Changing a nanobody against an HPr-rel-A system PqqD family protein

The target is an HPr-rel-A system PqqD family protein from Alphaproteobacteria.

Target sequence: MPDPAYRAAPPGALRVEPLGEVTAIFDRRSVQTHLVVSPMPEILEAMGTGDCDAATLAARLAARFDLDGAADVGAILNERLGELAAMGLVERA

Starting nanobody, numbered sequentially along the chain: QVQLVESGGGLVQAGGSLRLSCAASGSISSFKKVGWYRQAPGKQRELVAAILLGELIKYADSVKGRFTLSRDNAKNTVYLQMNSLKPEDTAVYYCNVERSGEYWGQGTQVTVSS

Co-folded model of the target and the binder:
């Protein structure tokens, strides 16, 4: 089966505010605030506006961070994408 | 500005173990990278192990299976457990972090005798 693909919230739906140790993400659509840590903000930033699966996301993150040779990147990113989906910050495409 | 305090280096016989610690002046879960590099005399500094983006772990091939990187978020400390040490592991080990810039510790000497 193909890997699951996800899509981030539409442009302008989220207000992202770093608060030192955590990042607050306000979702204007639900009027909810989520407190998250790495890699959640980095994932949302790297997803962009189109459909994105874990493999594509890993490649984009590796371009910014030295992830070559890191273990279990795809599995970890799939899990984090699922958690973001449970928060409503991304959706299954 | 990030301050890094390293400890745990020393002299050990081949086959022995050491544990390096690096305490950071900030939450290690907010760092894009935290880990260890090493530099032997006359050689380039090389990555040993790192936690990337808070949870992704990378090891140099030469240390896989022997070294274990771990963290204690409550103490903002990262540890490098070094087992089955070999003379070629002899180097100065540096704690390294990246957030809005790159920061390095002063280094701690690890010497592995035959």
């Amino acid at each position: 089966m193909p890997d699951p693909a996800y899509r981030a919230a539409p442009p302008g739906a989220l207000r992202v505010e770093p608060l030192g140790e955590v990042t607050a993400i306000f979702d204007r659509r639900s009027v909810q605030t989520h407190l998250v840590v790495s890699p959640m903000p980095e994932i949302l930033e790297a997803m962009g506006t189109g459909d994105c699966d874990a493999a594509t996301l890993a490649a984009r993150l590796a371009a910014r961070f030295d992830l070559d040779g890191a273990a279990d990147v795809g599995a970890i990113l799939n899990e984090r994408l699922g958690e973001l989906a449970a928060m409503g910050l991304v959706e299954r495409a | 500005q990030v301050q890094l305090v390293e400890s745990g280096g020393g002299l050990v016989q081949a086959g022995g173990s050491l544990r390096l610690s690096c305490a950071a002046s900030g939450s290690i879960s907010s760092f894009k990278k935290v880990g260890w590099y090493r530099q032997a005399p006359g050689k380039q500094r090389e990555l040993v192990a790192a936690i990337l983006l808070g949870e992704l772990i990378k090891y140099a091939d030469s240390v896989k299976g022997r070294f274990t990187l771990s963290r204690d978020n409550a103490k903002n400390t990262v540890y490098l457990q070094m087992n089955s040490l070999k003379p070629e592991d002899t180097a100065v080990y540096y704690c390294n972090v990246e957030r809005s810039g790159e920061y390095w510790g002063q280094g701690t000497q690890v010497t592995v005798s035959s």

All structures and binding effects here are model predictions, so experiments could tell a different story.

With the starting nanobody as the reference, the first variant is I57R in CDR2, where Ile57 makes a backbone-to-backbone hydrogen bond with the target's Ala71. Predicted binding is essentially unchanged, and the reference stays. Arg57 keeps the same bond, which probably explains the indifference, since that contact does not use the side chain.

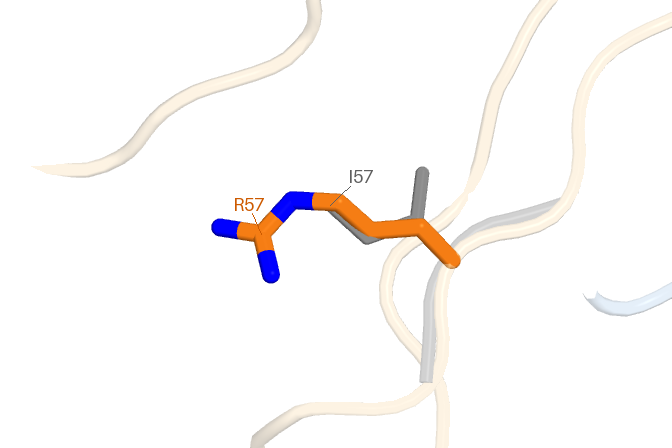
I57R, with the old side chain in gray and the new one in orange; target residues would be blue, but none is near enough to draw. Throughout, dashed lines are the polar contacts of just the one model drawn; the discussion ignores those that don't recur across predictions.

Next come K32N in CDR1 and K58F and Y59N in CDR2. Lys32 and Tyr59 have no steady target contact, while Lys58 forms a salt bridge with the target's Asp66, hydrogen-bonds to the Asp68 backbone and rests against Asp68 and Ala70. The result is a predicted gain, and this becomes the reference. In a shifted pose, Phe58 lies against the target's Ala62, Leu67, Ala70 and Val73, Asn32 meets Phe65, and Asn59 takes over the backbone bond to Ala71 from Ile57. The binder's Leu52 also reaches target Leu61 and Phe65, though its Leu56 loses some packing. Burying an aromatic ring may be worth more than an exposed salt bridge, but the three changes share the credit.

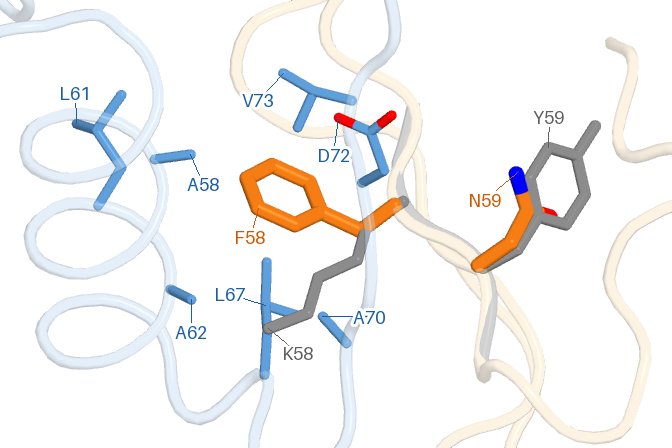
K58F and Y59N, with the old binder laid onto the new pose, near target Ala62, Leu67, Ala70 and Val73.

L53R changes a CDR2 leucine that sits against the target's Pro39, Glu42 and Phe65. A large predicted loss follows, and no reliable pose is found. Although target Glu42 might look like a partner for arginine, a long, charged side chain probably fits poorly between the proline and phenylalanine rings.

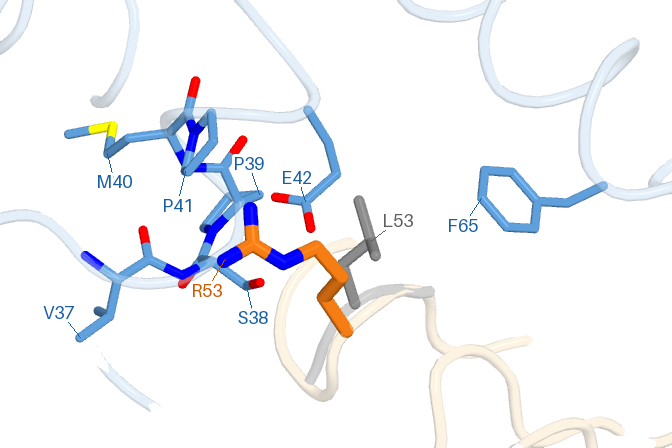
L53R, laid onto the earlier design's pose, near target Pro39, Glu42 and Phe65.

In the same loop, L52I alters a residue touching the target's Leu61, Phe65 and Leu67. This gives a predicted gain and is carried forward. Ile52 keeps Phe65 and Leu67 but no longer reaches Leu61, so the contacts do not explain the improvement. Branching closer to the backbone may suit the local conformation.

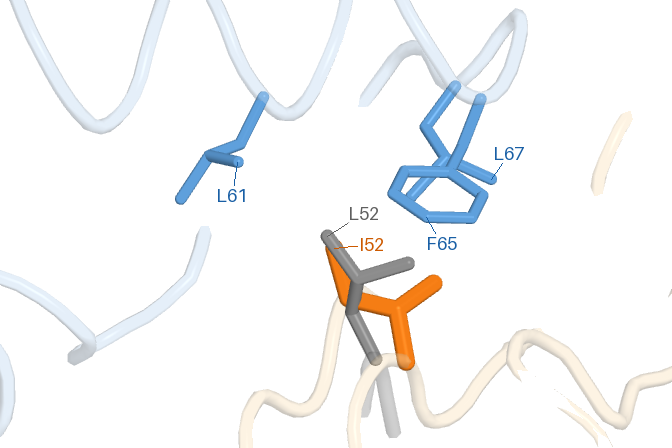
L52I beside target Leu61, Phe65 and Leu67.

Another variant combines K33M, I52S and N59V. In the reference, Lys33 of CDR1 lies along the target's Phe65 and hydrogen-bonds to its backbone, Ile52 touches Phe65 and Leu67, and Asn59 now makes its backbone bond with Ala70. The predicted loss is large, with no trustworthy pose. Methionine lacks lysine's hydrogen-bonding amine and serine gives up most of isoleucine's nonpolar surface, so either could be responsible, and the valine cannot be cleared.

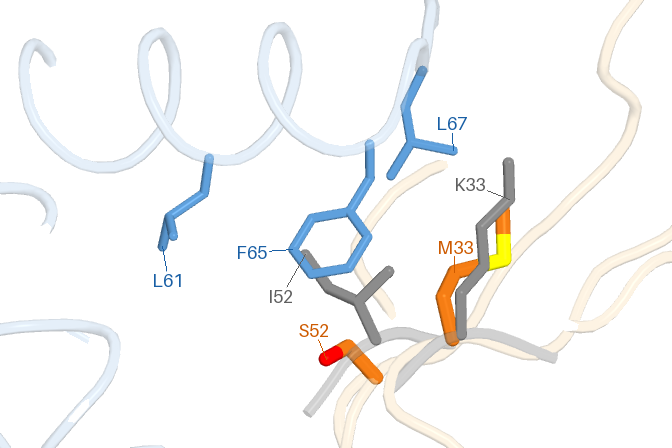
I52S and K33M, laid onto the earlier design's pose, near target Leu61, Phe65 and Leu67.

I52W, N59L and E98Y are then tried together. Ile52 contacts the target's Phe65 and Leu67, Asn59 bonds to the Ala70 backbone, and Glu98 in CDR3 leans on Phe65. The model predicts a large loss and cannot place the binder with confidence. Tryptophan may be too bulky for the space isoleucine fills, although its effect is not separated from the other two.

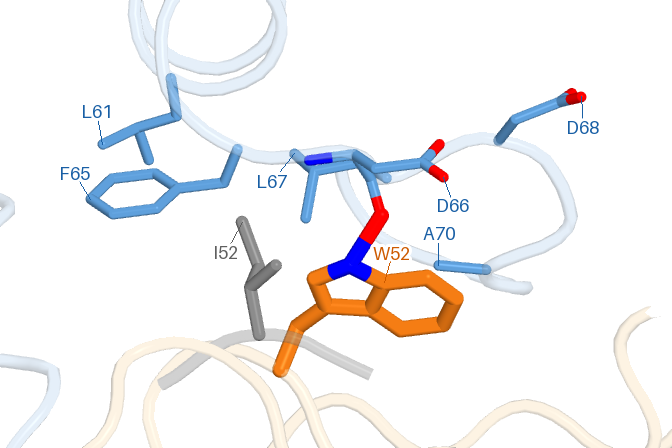
I52W near target Leu61, Phe65, Asp66 and Leu67.

N59Y restores the starting tyrosine in place of the asparagine whose backbone bonds to the target's Ala70. There is no appreciable predicted gain or loss, so the reference keeps Asn59. Tyr59 makes the same backbone bond, suggesting that asparagine itself was not what drove the earlier three-change gain.

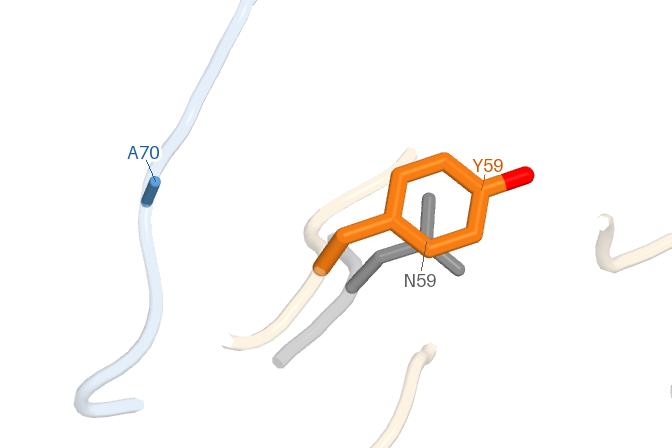
N59Y beside target Ala70.

L56I changes the CDR2 leucine nestled against Val73, Ile76 and Leu77 on a target helix. It brings a large predicted loss, leaving no dependable pose. The two side chains are isomers, so shape is the likely issue: leucine branches farther from the backbone and may reach into this patch in a way isoleucine cannot. The same swap that helped at binder position 52 does not transfer.

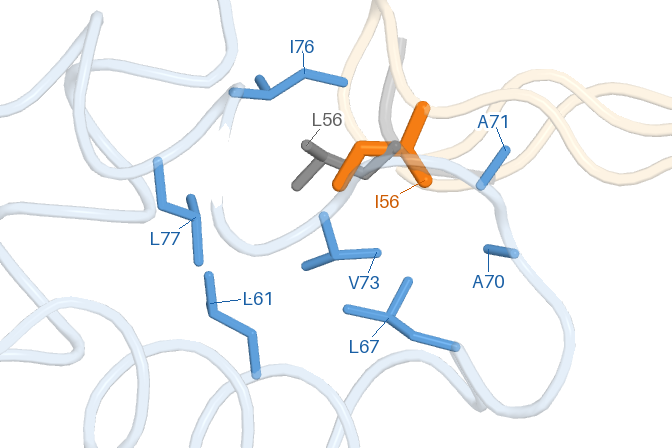
L56I near target Val73, Ile76 and Leu77.

The next combination is I52L, N59Y and G101D. Ile52 touches the target's Phe65 and Leu67, Asn59 has its backbone bond to Ala70, and Gly101 in CDR3 has no steady contact. Predicted binding stays about level, and the reference is retained. Leu52 regains target Leu61, Tyr59 only grazes Gly69 and Ala70, and Asp101 finds no lasting partner, while the binder's Leu53 loses target Phe65. Isoleucine's edge at position 52 may therefore depend on context, or another change may offset its removal.

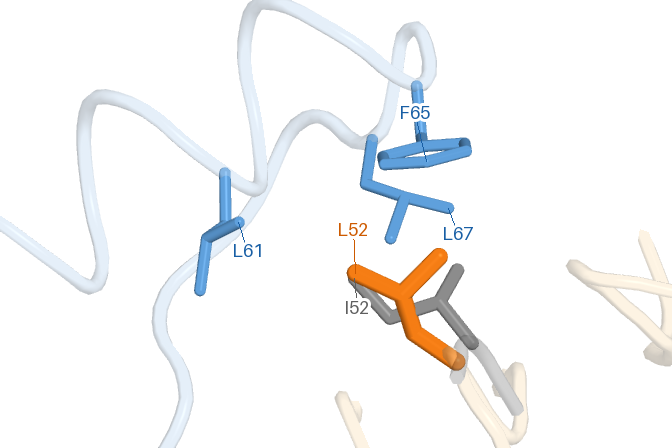
I52L beside target Leu61, Phe65 and Leu67.

N32Q, I57Y and F58V arrive as a set. Asn32 rests on the target's Phe65, Ile57 brushes Ala71 and Val73, and Phe58 contacts Ala62, Leu67 and Ala71. This time the outcome is a predicted loss. The pose moves, with Gln32 adding a hydrogen bond to target Glu42, Tyr57 making only glancing contacts, and Val58 touching just Gly69 and Ala70. The binder also loses the Lys33 hydrogen bond and framework Leu47's contact with target Leu67. Valine is plausibly too short to stand in for the ring, and the new contacts apparently do not compensate.

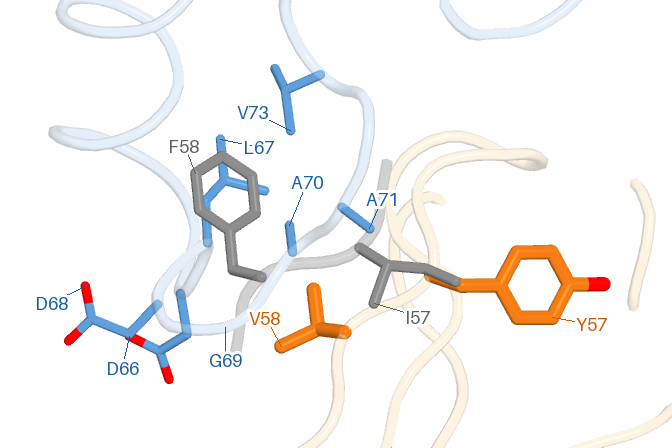
F58V and I57Y near target Leu67, Gly69, Ala70 and Ala71.

G101P replaces the CDR3 glycine that makes no steady contact with the target. The prediction is a large loss, without a credible pose. Lost contacts cannot account for that. Since aspartate was accommodated here, the likelier problem is proline's constrained backbone and missing amide hydrogen, which could distort the loop.

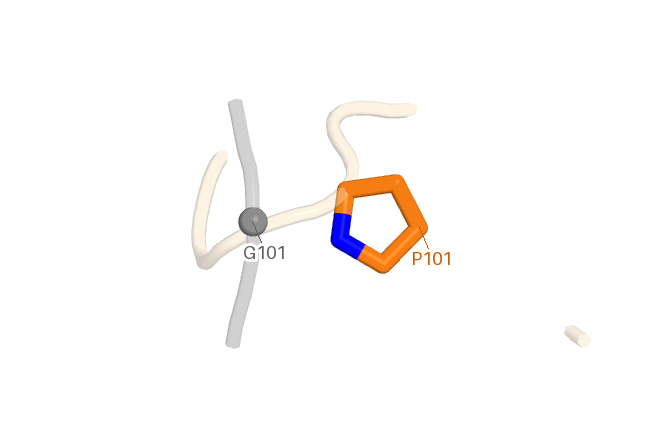
G101P, with no target residue near enough to draw.

I57T, F58K and E98G change a light contact with the target's Ala71 and Val73, the ring against Ala62, Leu67 and Ala71, and a contact with Phe65, respectively. Together they produce a predicted loss. In a shifted pose, Lys58 recovers its salt bridge to target Asp66 and bonds to the Asp66 and Asp68 backbones, while Thr57 bonds to the Ala71 backbone. Gly98 has no steady contact, and the binder's Ile52 and the Lys33 hydrogen bond both let go of target Phe65. The added polar contacts seem a poor trade for that packing.

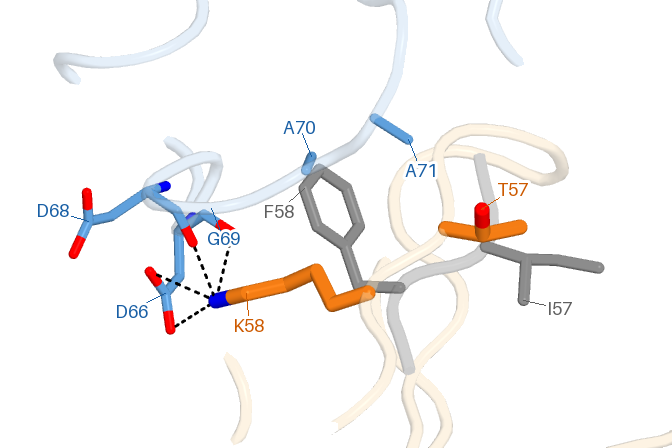
F58K and I57T, with the old binder laid onto the new pose, near target Asp66, Asp68, Ala70 and Ala71.

A related variant joins I52L to I57T and F58K, leaving Glu98 alone. Ile52 starts against the target's Phe65 and Leu67, Ile57 skims Ala71 and Val73, and Phe58 covers Ala62, Leu67 and Ala71. A loss is predicted here too. The pose shifts, Lys58 pairs with target Asp66, Thr57 bonds to the Ala71 backbone, and Leu52 touches only Leu67. All three variants that replace Phe58 with a nonaromatic residue move the binder and lose the same Lys33 bond and Leu47 contact. That suggests the ring anchors the pose, although each also changes position 57.

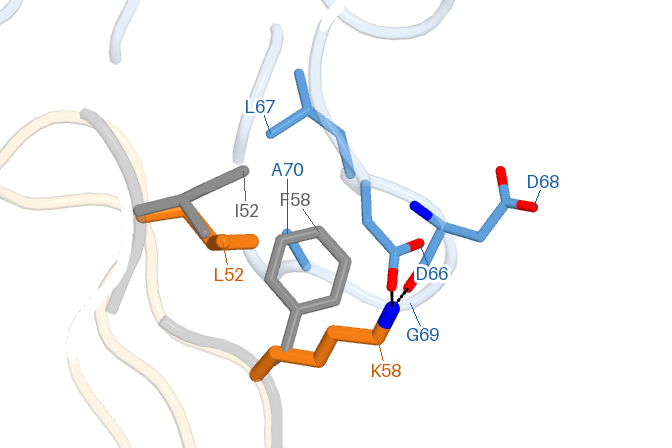
F58K and I52L, with the old binder laid onto the new pose, near target Asp66, Leu67, Asp68 and Ala70.

L53V shortens the leucine that meets the target's Pro39, Glu42 and Phe65. The variant shows a large predicted loss and yields no convincing pose. Taken with the arginine result, this suggests the site needs leucine's reach and shape as well as a nonpolar side chain.

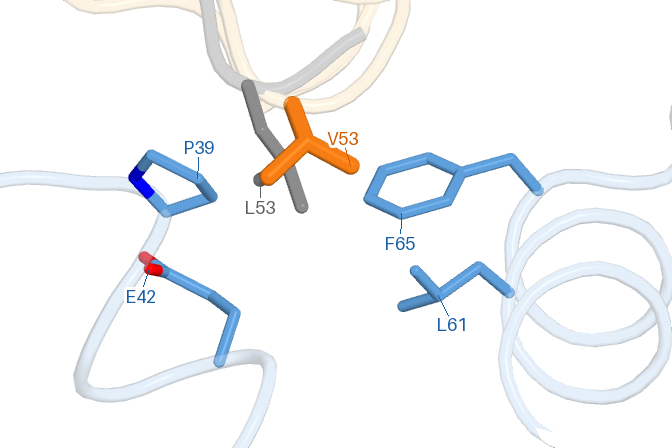
L53V, laid onto the earlier design's pose, near target Pro39, Glu42 and Phe65.

F58W, N59W and E98M come next. Phe58 touches the target's Ala62, Leu67 and Ala71, Asn59 bonds to the Ala70 backbone, and Glu98 lies against Phe65. The combination delivers a predicted gain and becomes the reference. Trp58 keeps those three neighbors and adds target Ala58 and Val73, Trp59 preserves the backbone bond, and Met98 stays on Phe65. The larger ring probably fills the nonpolar patch more fully, and methionine may suit a phenylalanine neighbor better than glutamate does, but neither effect is isolated.

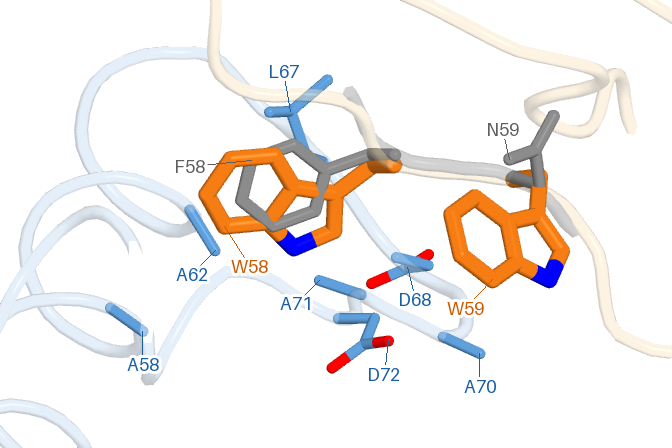
F58W and N59W near target Ala58, Ala62, Leu67, Ala70 and Ala71.

S29G and N32T in CDR1 are combined with A50L in CDR2. Ser29 grazes the target's Glu21, Asn32 rests on Phe65, and Ala50 just reaches Leu67. They cause a large predicted loss. Gly29 and Leu50 have no steady contacts, and Thr32 only brushes target Val37 and Ser38. The binder's Lys33 comes off target Phe65, and framework Tyr37 loses a hydrogen bond to the target's Asp66 backbone. Extra bulk at position 50 or a reshaped CDR1 could be disturbing these neighbors.

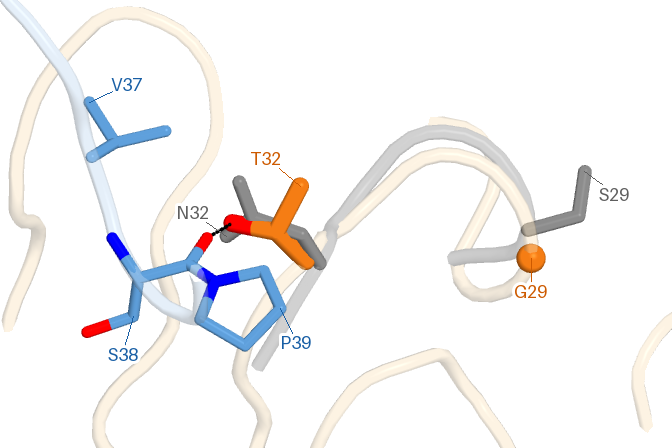
N32T and S29G, with the old binder laid onto the new pose, near target Val37, Ser38 and Pro39.

Another set is K33Y, L53H and I57M. Lys33 both touches and hydrogen-bonds to the target's Phe65, Leu53 meets Pro39, Glu42 and Phe65, and Ile57 lightly contacts the stretch from Ala70 to Val73. Predicted binding suffers a large loss, and no pose is reliable. Histidine at 53 is a natural suspect, given the single changes there, though removing the lysine may add to the damage.

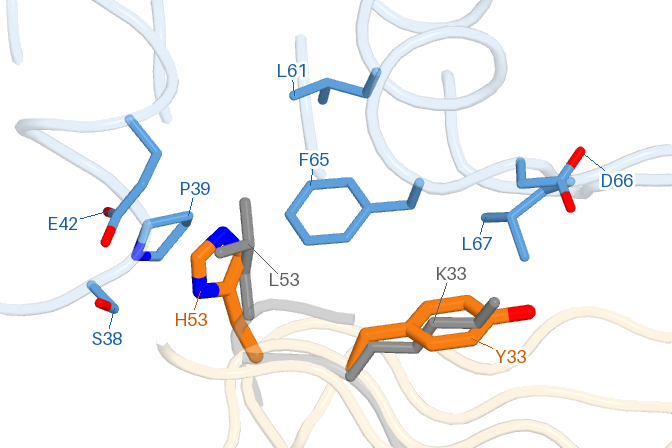
L53H and K33Y, laid onto the earlier design's pose, near target Pro39, Glu42 and Phe65.

K33W, I57V and W58Y replace the lysine on the target's Phe65, the isoleucine skimming Ala70 through Val73, and the tryptophan against Ala58, Ala62, Leu67, Ala71 and Val73. The outcome is a large predicted loss, again without a dependable pose. Tyrosine may bring a hydroxyl into a nonpolar site, but every variant replacing Lys33 has also lost its pose, always alongside other changes, so the cause remains open.

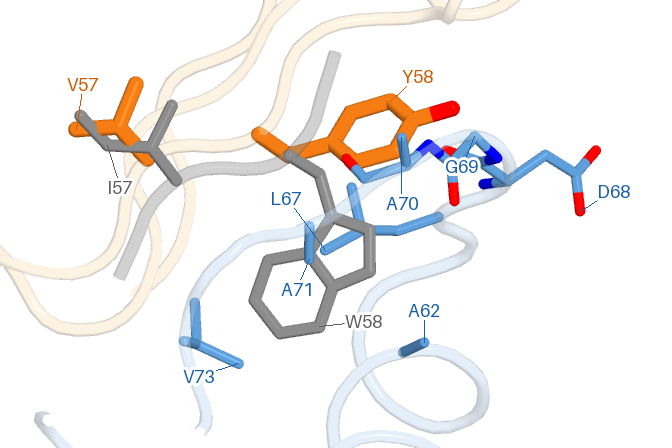
W58Y and I57V, laid onto the earlier design's pose, near target Ala62, Leu67, Ala71 and Val73.

The best design overall is the reference established by F58W, N59W and E98M. It differs from the start by K32N, L52I, K58W, Y59W and E98M, a large predicted gain, with moderate confidence in the modelled interface.

Final sequence: QVQLVESGGGLVQAGGSLRLSCAASGSISSFNKVGWYRQAPGKQRELVAAIILGELIWWADSVKGRFTLSRDNAKNTVYLQMNSLKPEDTAVYYCNVMRSGEYWGQGTQVTVSS

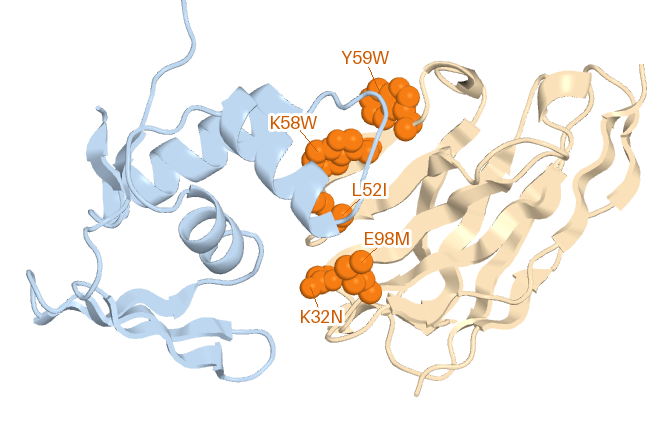
The whole final complex, with the target in pale blue, the binder in pale orange and side chains that differ from the start as orange spheres.

The predictions favor a binder that covers this target's nonpolar surface with closely fitted side chains, mostly from CDR2. That means a large aromatic at binder position 58, tryptophan in the best design, against the target's Ala62, Leu67 and Val73. It also means Leu53 by the target's Pro39 and Phe65, Leu56 on Val73, Ile76 and Leu77, and isoleucine, or in some contexts leucine, at 52 against Phe65 and Leu67. The binder's Asn32, Lys33 and Met98 complete the cover of target Phe65.

Polar contacts worth preserving run from the binder's Lys33 and Tyr37 to the target backbone at Phe65 and Asp66, along with the untested salt bridge from binder Glu55 to target Arg80. Binder positions 57 and 59 interact mainly through the backbone and appear more permissive. The predictions argue against replacing binder Leu53 or Leu56, even conservatively, against proline at 101 and, less directly, against disturbing Lys33 or trading the ring at 58 for a small residue or a salt bridge.